A glutamate on a helix marked the site where a nanobody (VHH) was modelled against a ubiquitin-like domain-containing protein from Sphaerosporella brunnea. Around it, the target offered a hydrophobic patch, a strand available for backbone hydrogen bonding, and arginine side chains.

Target sequence: MGKNQRSTPPDGADIVVVITAHGLIDPMTIRVPAGETLQWLCYLLAHEFGIVSDHIVFIDEEGNSLPPMNHRVANLCYHGLQYQQFPRGWGYRFEAVIDE

Starting nanobody: QVQLVESGGGLVQAGGSLRLSCAVSGRPFSIYAMGWFRQAPGKEREFVAGISMSGDSTYVADSAKGRFTISRDNAKNSVYLQMDSLKPEDTALYYCAAALGDFSGGPLEEEFYNYWGQGTQVTVSS

Co-folded model of the target and the binder:
């Protein structure tokens, strides 16, 4: 019963991230390995978009900044994001903003 | 744009070997987890093998375990599928696919793969 109630990720679980960008692309679904940080994700997106990683800012669905880039993606539930189920797995939804 | 181009398919007798290659261009190869899928006529596309961004983790479908090996060469922007002990049931169109992201707890589901090659035909005769 209680193990299926998911307010936080299980230890060692990969995290699904559903991310949107102001570049008017469709939402992206990315599987983030357990233990990886927002910086790791920022690196991937920067290379995918062909931009400098310093120009990416993450914000939640309410427009608030996410924690610093050295934070683990798995721990976003401690910073106001809801750990929730998506079609491809459990994780978080947030937005990447390209800050020039 | 990311482009994936498979090669190495062909006709081979049962028990033989083939090595498939997939060259990736347009973006840094190192940011992609890679997979091989196959589709036989009249069947749904199925997972064959997957490899993590670094190459440290690989998964092979039960039907191919012990016979197929996936590897990658990040310097050459290429992923490979070594297929040994081929059987007629391995006959299919083989697709290379790339996913932004990585995995540690199991192979990526087909829906995570954002970019797909055109496929290369493998035909195994008895």
């Amino acid at each position: 019963m209680g193990k299926n109630q998911r307010s936080t990720p299980p230890d060692g679980a990969d995290i699904v991230v559903v991310i949107t960008a102001h570049g008017l692309i469709d939402p992206m679904t990315i599987r983030v390995p357990a233990g990886e940080t927002l910086q790791w994700l920022c690196y991937l997106l920067a290379h995918e978009f062909g931009i400098v990683s310093d120009h990416i800012v993450f914000i939640d669905e309410e427009g608030n900044s996410l924690p610093p880039m050295n934070h683990r993606v798995a721990n976003l539930c401690y910073h106001g994001l809801q750990y929730q189920q998506f079609p491809r797995g459990w994780g978080y939804r947030f937005e990447a903003v390209i800050d020039e | 744009q990311v482009q994936l181009v498979e090669s190495g398919g062909g006709l081979v007798q049962a028990g033989g070997s083939l090595r498939l290659s997939c060259a990736v261009s347009g973006r840094p190869f190192s940011i992609y987890a890679m997979g091989w899928f196959r589709q036989a006529p009249g069947k749904e596309r199925e997972f064959v093998a997957g490899i993590s961004m670094s190459g440290d983790s690989t998964y092979v479908a039960d039907s191919a375990k012990g016979r197929f090996t996936i590897s990658r060469d990040n310097a050459k922007n290429s992923v490979y599928l070594q297929m040994d002990s081929l059987k007629p049931e391995d006959t299919a169109l083989y697709y290379c696919a790339a996913a932004l992201g990585d995995f540690s707890g199991g192979p990526l589901e087909e829906e995570f793969y954002n970019y797909w090659g055109q496929g290369t035909q493998v035909t195994v005769s008895s």

All structures and effects on binding were computed, not measured, and may be mistaken. Numbering runs sequentially along each chain, without an antibody scheme.

That glutamate, target Glu48, took hydrogen bonds from the binder's Tyr32 and Tyr115, and through its backbone from the binder's Arg27. The nanobody's CDR1 loop lay along the helix, CDR2 rested Met53 on target Trp40 and Leu44, and CDR3 reached across to target Asp14, Arg31 and Arg88. A script chose the swaps, and each mutant was built from and compared with the best design so far.

The first mutant combined p.Asp102Tyr and p.Ser104Leu in CDR3 and was predicted to be strongly deleterious. Asp102 had paired backbone to backbone with target Arg31 and lain against target Pro33 and Trp40, while Ser104 had hydrogen-bonded to target Asp14. Larger, less polar side chains may have disturbed this fit, but no reliable complex emerged to show how.

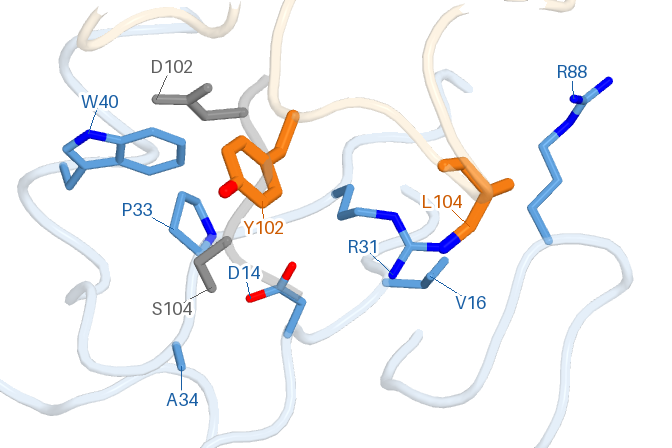
The swaps p.Asp102Tyr and p.Ser104Leu near target Asp14, Arg31, Pro33 and Trp40, with old side chains gray, new ones orange and target residues blue. Only one of the repeated predictions is pictured each time, with dashes for its possible hydrogen bonds; the text counts only contacts that most of the models share.

With p.Leu100Thr, also in CDR3, came a large predicted loss. Leucine had nestled against target Ile30, Leu44 and Glu48, spanning strand and helix. The mutant could not be placed with confidence, and the shorter, more polar threonine probably covered this largely hydrophobic patch poorly.

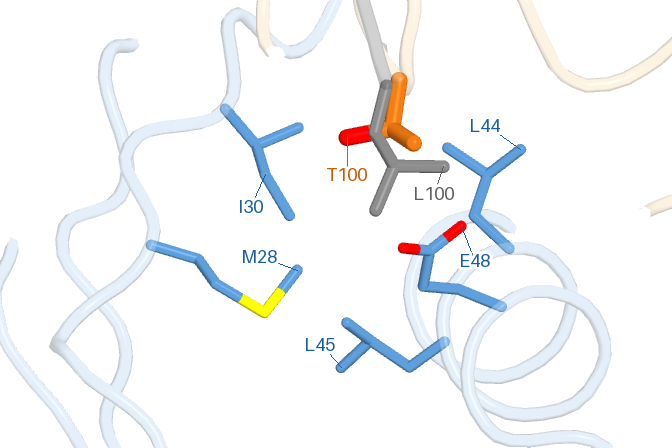
The swap p.Leu100Thr, overlaid on the earlier pose, beside target Ile30, Leu44 and Glu48.

At the same position, p.Leu100Lys was predicted to be strongly deleterious. Lysine might in principle have paired with target Glu48, yet no dependable arrangement replaced the leucine contacts. Taken with threonine, this suggested that the patch needed nonpolar bulk, for which length and a complementary charge were no substitute.

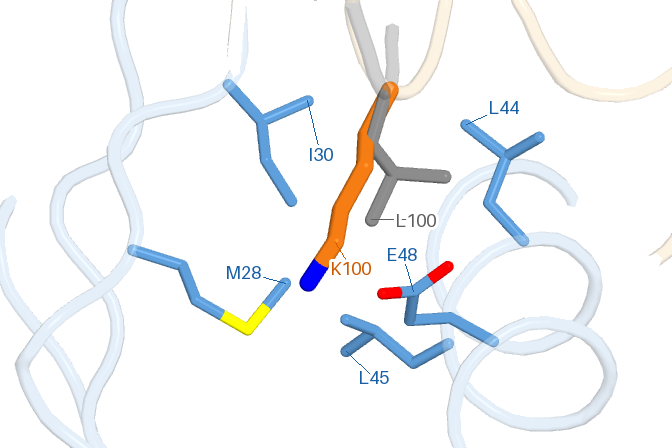
The swap p.Leu100Lys, overlaid on the earlier pose, among target Ile30, Leu44 and Glu48.

The CDR3 pair p.Phe103Lys and p.Glu111Ser gave a large predicted loss. Phe103 had only grazed target Asp14, Arg31 and Pro33, whereas Glu111 had leaned on target Arg88 and formed a backbone hydrogen bond with it. Adding positive charge and removing negative charge near arginines was plausibly unfavorable, although the mutant's placement was uncertain.

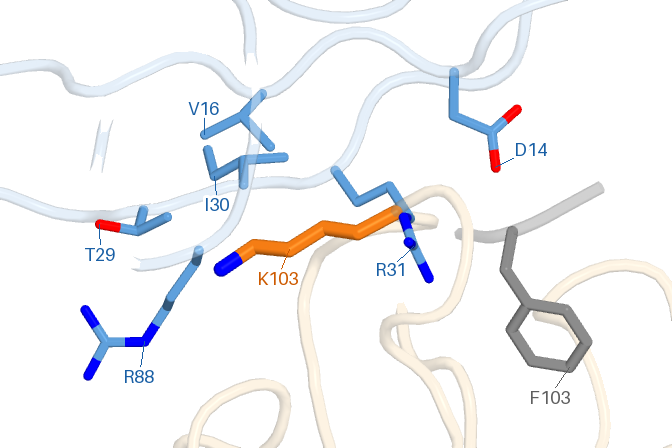
The swap p.Phe103Lys, overlaid on the earlier pose, near target Asp14, Arg31 and Arg88.

A mutant carrying p.Ser104Arg and p.Phe112Ile in CDR3 was predicted to be strongly deleterious. It gave up the serine that bonded to target Asp14 and the ring that lay against target Arg31 and Arg88. Isoleucine lacks the flat aromatic face that suits arginine, but without a credible model of the complex neither swap could be singled out.

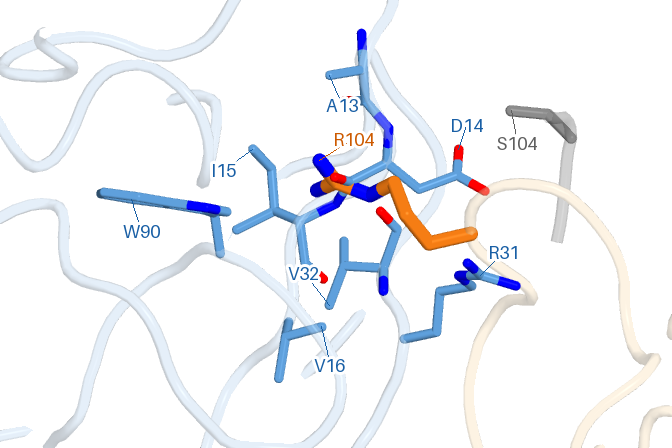
The swap p.Ser104Arg, overlaid on the earlier pose, near target Asp14, Val16 and Arg31.

In CDR1, p.Pro28Ala produced a predicted loss, though a smaller one than those before it. Proline had rested against target His47, and the alanine mutant had no well-defined position on the target. The proline ring may have supplied both contact surface and loop stiffness.

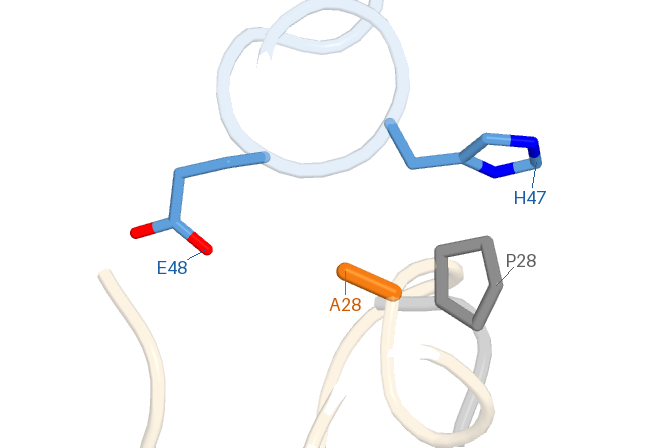
The swap p.Pro28Ala beside target His47 and Glu48.

Together, p.Arg27Gln in CDR1 and p.Asp102His in CDR3 were predicted to be strongly deleterious. Arg27 had held the backbone of target Glu48, and Asp102 that of target Arg31; the new contacts could not be established. Glutamine may have lacked arginine's reach, or histidine may have unsettled the backbone pairing.

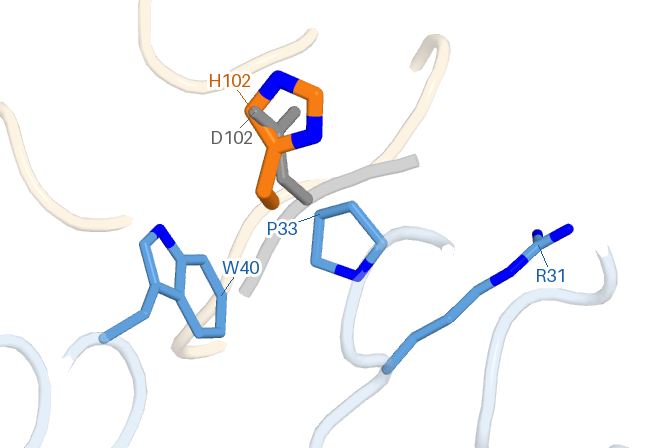
The swap p.Asp102His beside target Arg31, Pro33 and Trp40.

Near the end of CDR3, p.Asn114Gln was predicted to be beneficial. Asparagine had made no consistent contact, while glutamine brushed target Met28 and Glu48. An extra methylene apparently brought the same amide within reach, although such light contact was only a partial explanation. This mutant replaced the starting nanobody as the best design so far.

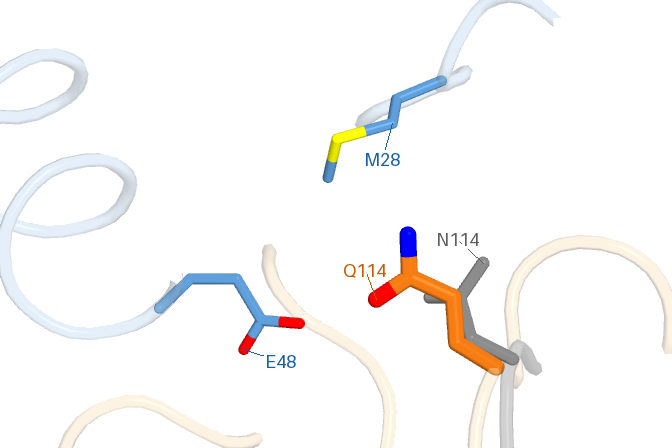
The swap p.Asn114Gln near target Met28 and Glu48.

Combining p.Ser104Leu with p.Leu108Val in CDR3 led to a large predicted loss. Leucine could not offer serine's side-chain hydrogen bond to target Asp14, and valine shortened a side chain that had lain against target Arg31. Either could have mattered, and the modelling settled on no trustworthy complex.

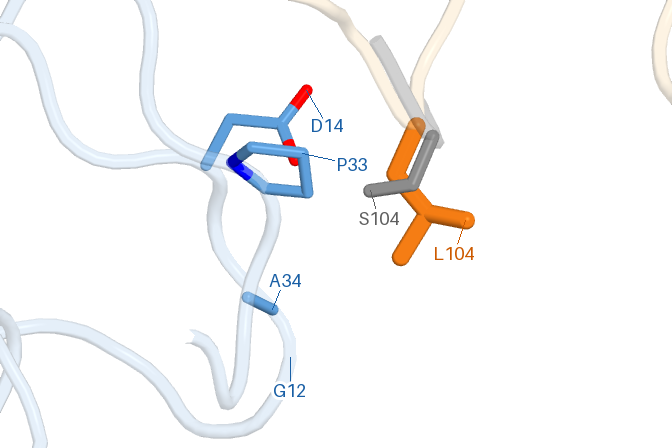
The swap p.Ser104Leu near target Asp14, Pro33 and Ala34.

The next mutant, with p.Tyr32Ser in CDR1 and p.Gln114Tyr in CDR3, was predicted to be strongly deleterious. Serine was probably too short to keep the hydrogen bond from Tyr32 to target Glu48, and a ring at position 114 may have crowded target Met28 and Glu48. Both ideas remained conjecture, since the binding geometry was unresolved.

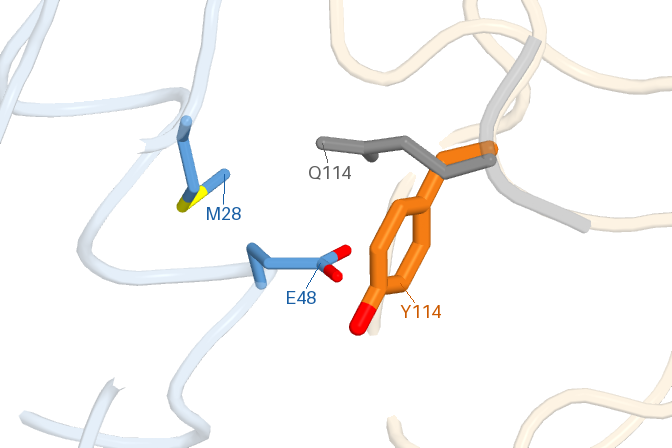
The swap p.Gln114Tyr, overlaid on the earlier pose, near target Met28 and Glu48.

The CDR3 swap p.Tyr115His brought a large predicted gain. Like tyrosine, histidine lay against target Glu48 and hydrogen-bonded to it, so the local contacts did not explain the difference. Elsewhere, the binder's Glu111 acquired a salt bridge with target Arg88, perhaps because the smaller ring let the loop settle differently. His115 joined Gln114 in the best design so far.

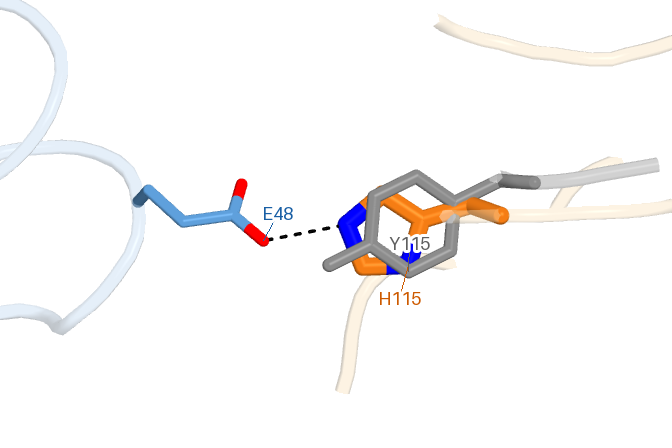
The swap p.Tyr115His beside target Glu48.

For p.Phe103Tyr in CDR3, the result was a large predicted loss. Phenylalanine had skimmed target Asp14, Arg31 and Pro33, but tyrosine lay against target Ile25 and Met28, with the nanobody in a different pose. The added hydroxyl may have been hard to accommodate in the original arrangement, and the new packing evidently did not compensate.

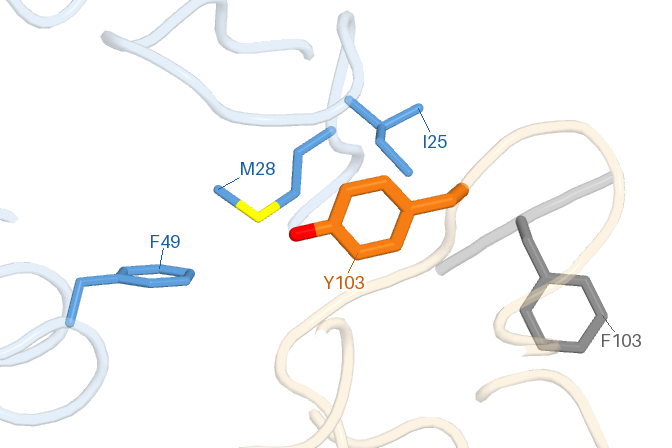
The swap p.Phe103Tyr, with the old binder overlaid on the new pose, near target Ile25, Met28 and Phe49.

A mutant with p.Gly106Glu and p.Tyr113Val in CDR3 was predicted to be beneficial. Where glycine had scarcely met target Arg31, glutamate lay along it and formed a salt bridge, and the binder's Glu109 gained another with target Arg88. In exchange, Glu106 sat near the like charge of target Asp14, binder Ser104 lost its hydrogen bonds to that aspartate, and binder Asp102 left target Trp40. Position 113 made no lasting contact before or after. The new charge pairing was thus the likelier cause, though an effect of valine on loop shape could not be excluded. Both swaps were carried forward.

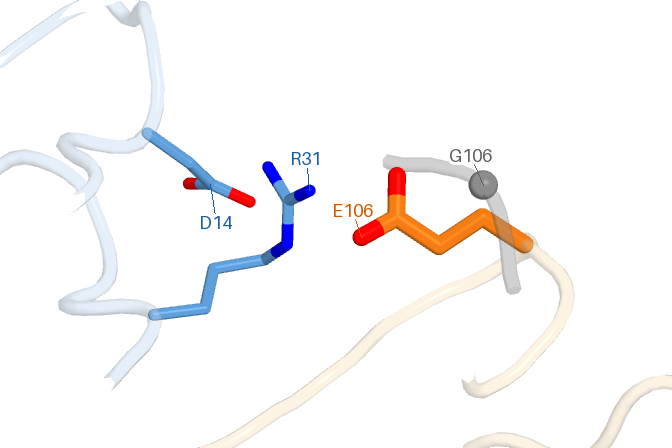
The swap p.Gly106Glu beside target Asp14 and Arg31.

Earlier in CDR3, p.Gly101Glu was predicted to be strongly deleterious. Glycine had sat just within touch of target Ile30, Arg31, Trp40 and Leu44, and the mutant found no convincing fit. There was probably little room for a long, charged side chain in these mostly nonpolar surroundings, or the loop needed glycine's flexibility.

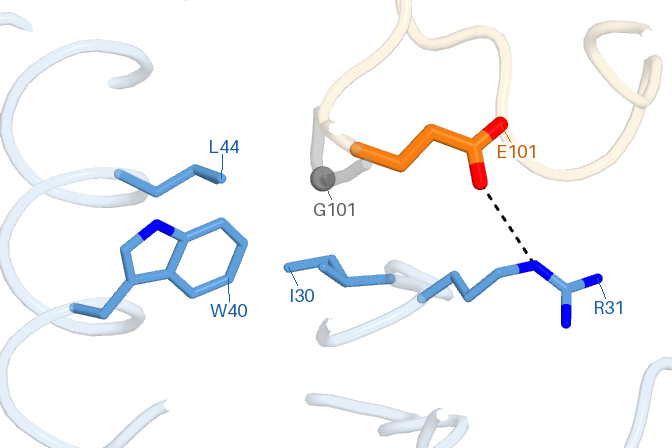
The swap p.Gly101Glu among target Ile30, Arg31, Trp40 and Leu44.

The single CDR3 swap p.Gln114Trp resulted in a large predicted loss. Glutamine had by then settled against target Met28, whereas no contacts could be assigned reliably to tryptophan. Alongside asparagine and the paired tyrosine swap, this suggested a position that rewarded reach but had little tolerance for a bulky ring.

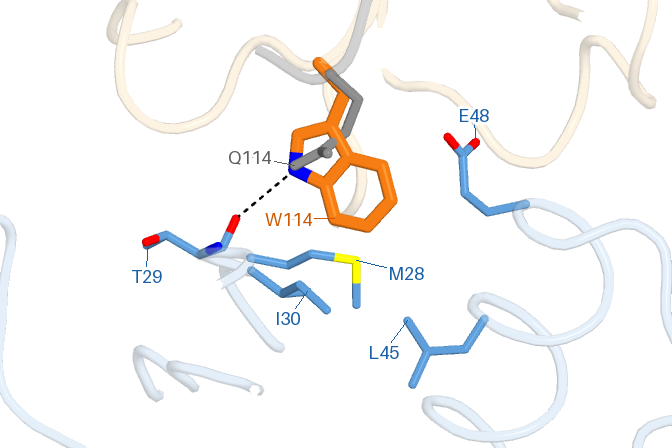
The swap p.Gln114Trp near target Met28, Ile30 and Glu48.

Pairing p.Glu109Gly with p.Phe112Ser in CDR3 was predicted to be strongly deleterious. The salt bridge from Glu109 to target Arg88 dwindled to a faint touch. Phe112 had spread across target Val16, Thr29, Ile30, Arg31 and Arg88, of which serine only grazed Thr29 and Arg88, and binder Phe103 also lost its packing against target Arg31. Near target Asp14, binder Ser104 regained a hydrogen bond and binder Glu106 was no longer close, but this apparently could not offset the combined loss of packing and charge pairing.

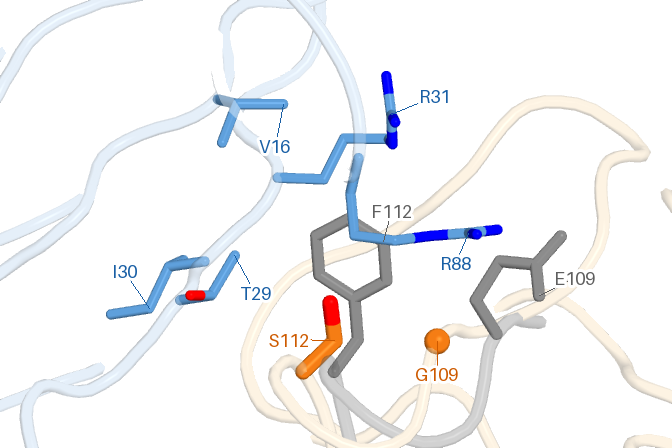
The swaps p.Phe112Ser and p.Glu109Gly near target Val16, Thr29, Ile30, Arg31 and Arg88.

In CDR1, p.Arg27Tyr with p.Ile31Gln gave a large predicted loss. Arg27 had hydrogen-bonded to the backbone of target His47 and Glu48, while the binder's Ile31 had covered target Leu44, His47 and Glu48. No secure placement was found for the mutant. Tyrosine probably could not mimic arginine's hydrogen bonding, and polar glutamine may have suited the helix face less well.

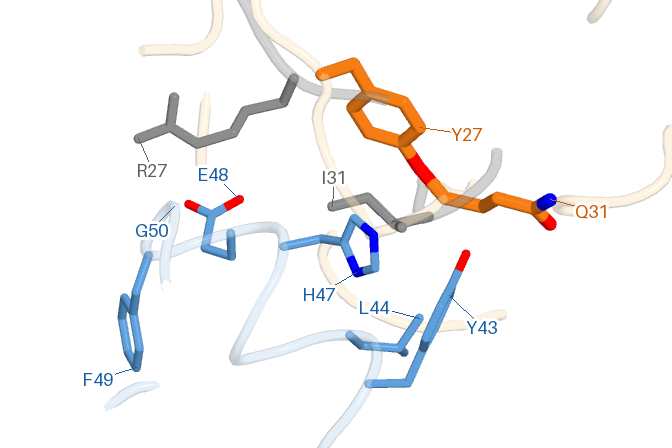
The swaps p.Ile31Gln and p.Arg27Tyr, overlaid on the earlier pose, near target Leu44, His47 and Glu48.

The best design overall carried p.Gly106Glu, p.Tyr113Val, p.Asn114Gln and p.Tyr115His. It showed a large predicted gain over the starting nanobody, with a confidently modelled interface.

Final nanobody: QVQLVESGGGLVQAGGSLRLSCAVSGRPFSIYAMGWFRQAPGKEREFVAGISMSGDSTYVADSAKGRFTISRDNAKNSVYLQMDSLKPEDTALYYCAAALGDFSGEPLEEEFVQHWGQGTQVTVSS

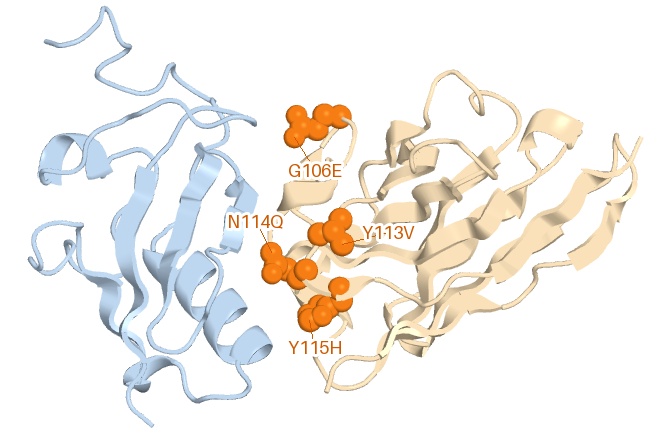
The whole final complex, with the target pale blue, the binder pale orange and side chains that differ from the start as orange spheres.

The predictions favored a binder that surrounded target Glu48 with hydrogen-bond donors, namely Arg27, Tyr32 and His115, with histidine much preferred to tyrosine at position 115. Beside these they favored nonpolar packing against the helix and neighboring strand. Single swaps supported leucine at binder position 100 and proline at 28, along with glycine at 101, phenylalanine at 103 and a slender glutamine at 114.

Toward target Arg31 and Arg88, the favored design presented glutamates at positions 106, 109 and 111 and an aromatic ring at 112. The case for these, as for the binder's Arg27, Ile31 and Tyr32, rested on modelled contacts and paired swaps, and so was less direct. Hydrogen bonds to target Asp14 appeared expendable when salt bridges were gained, although every mutant that included a Ser104 swap fared far worse. The predictions argued against polar or charged residues at position 100, glutamate at 101, an added hydroxyl at 103, large rings at 114, and stripping acidic and aromatic side chains from the part of CDR3 that faced the target's arginines.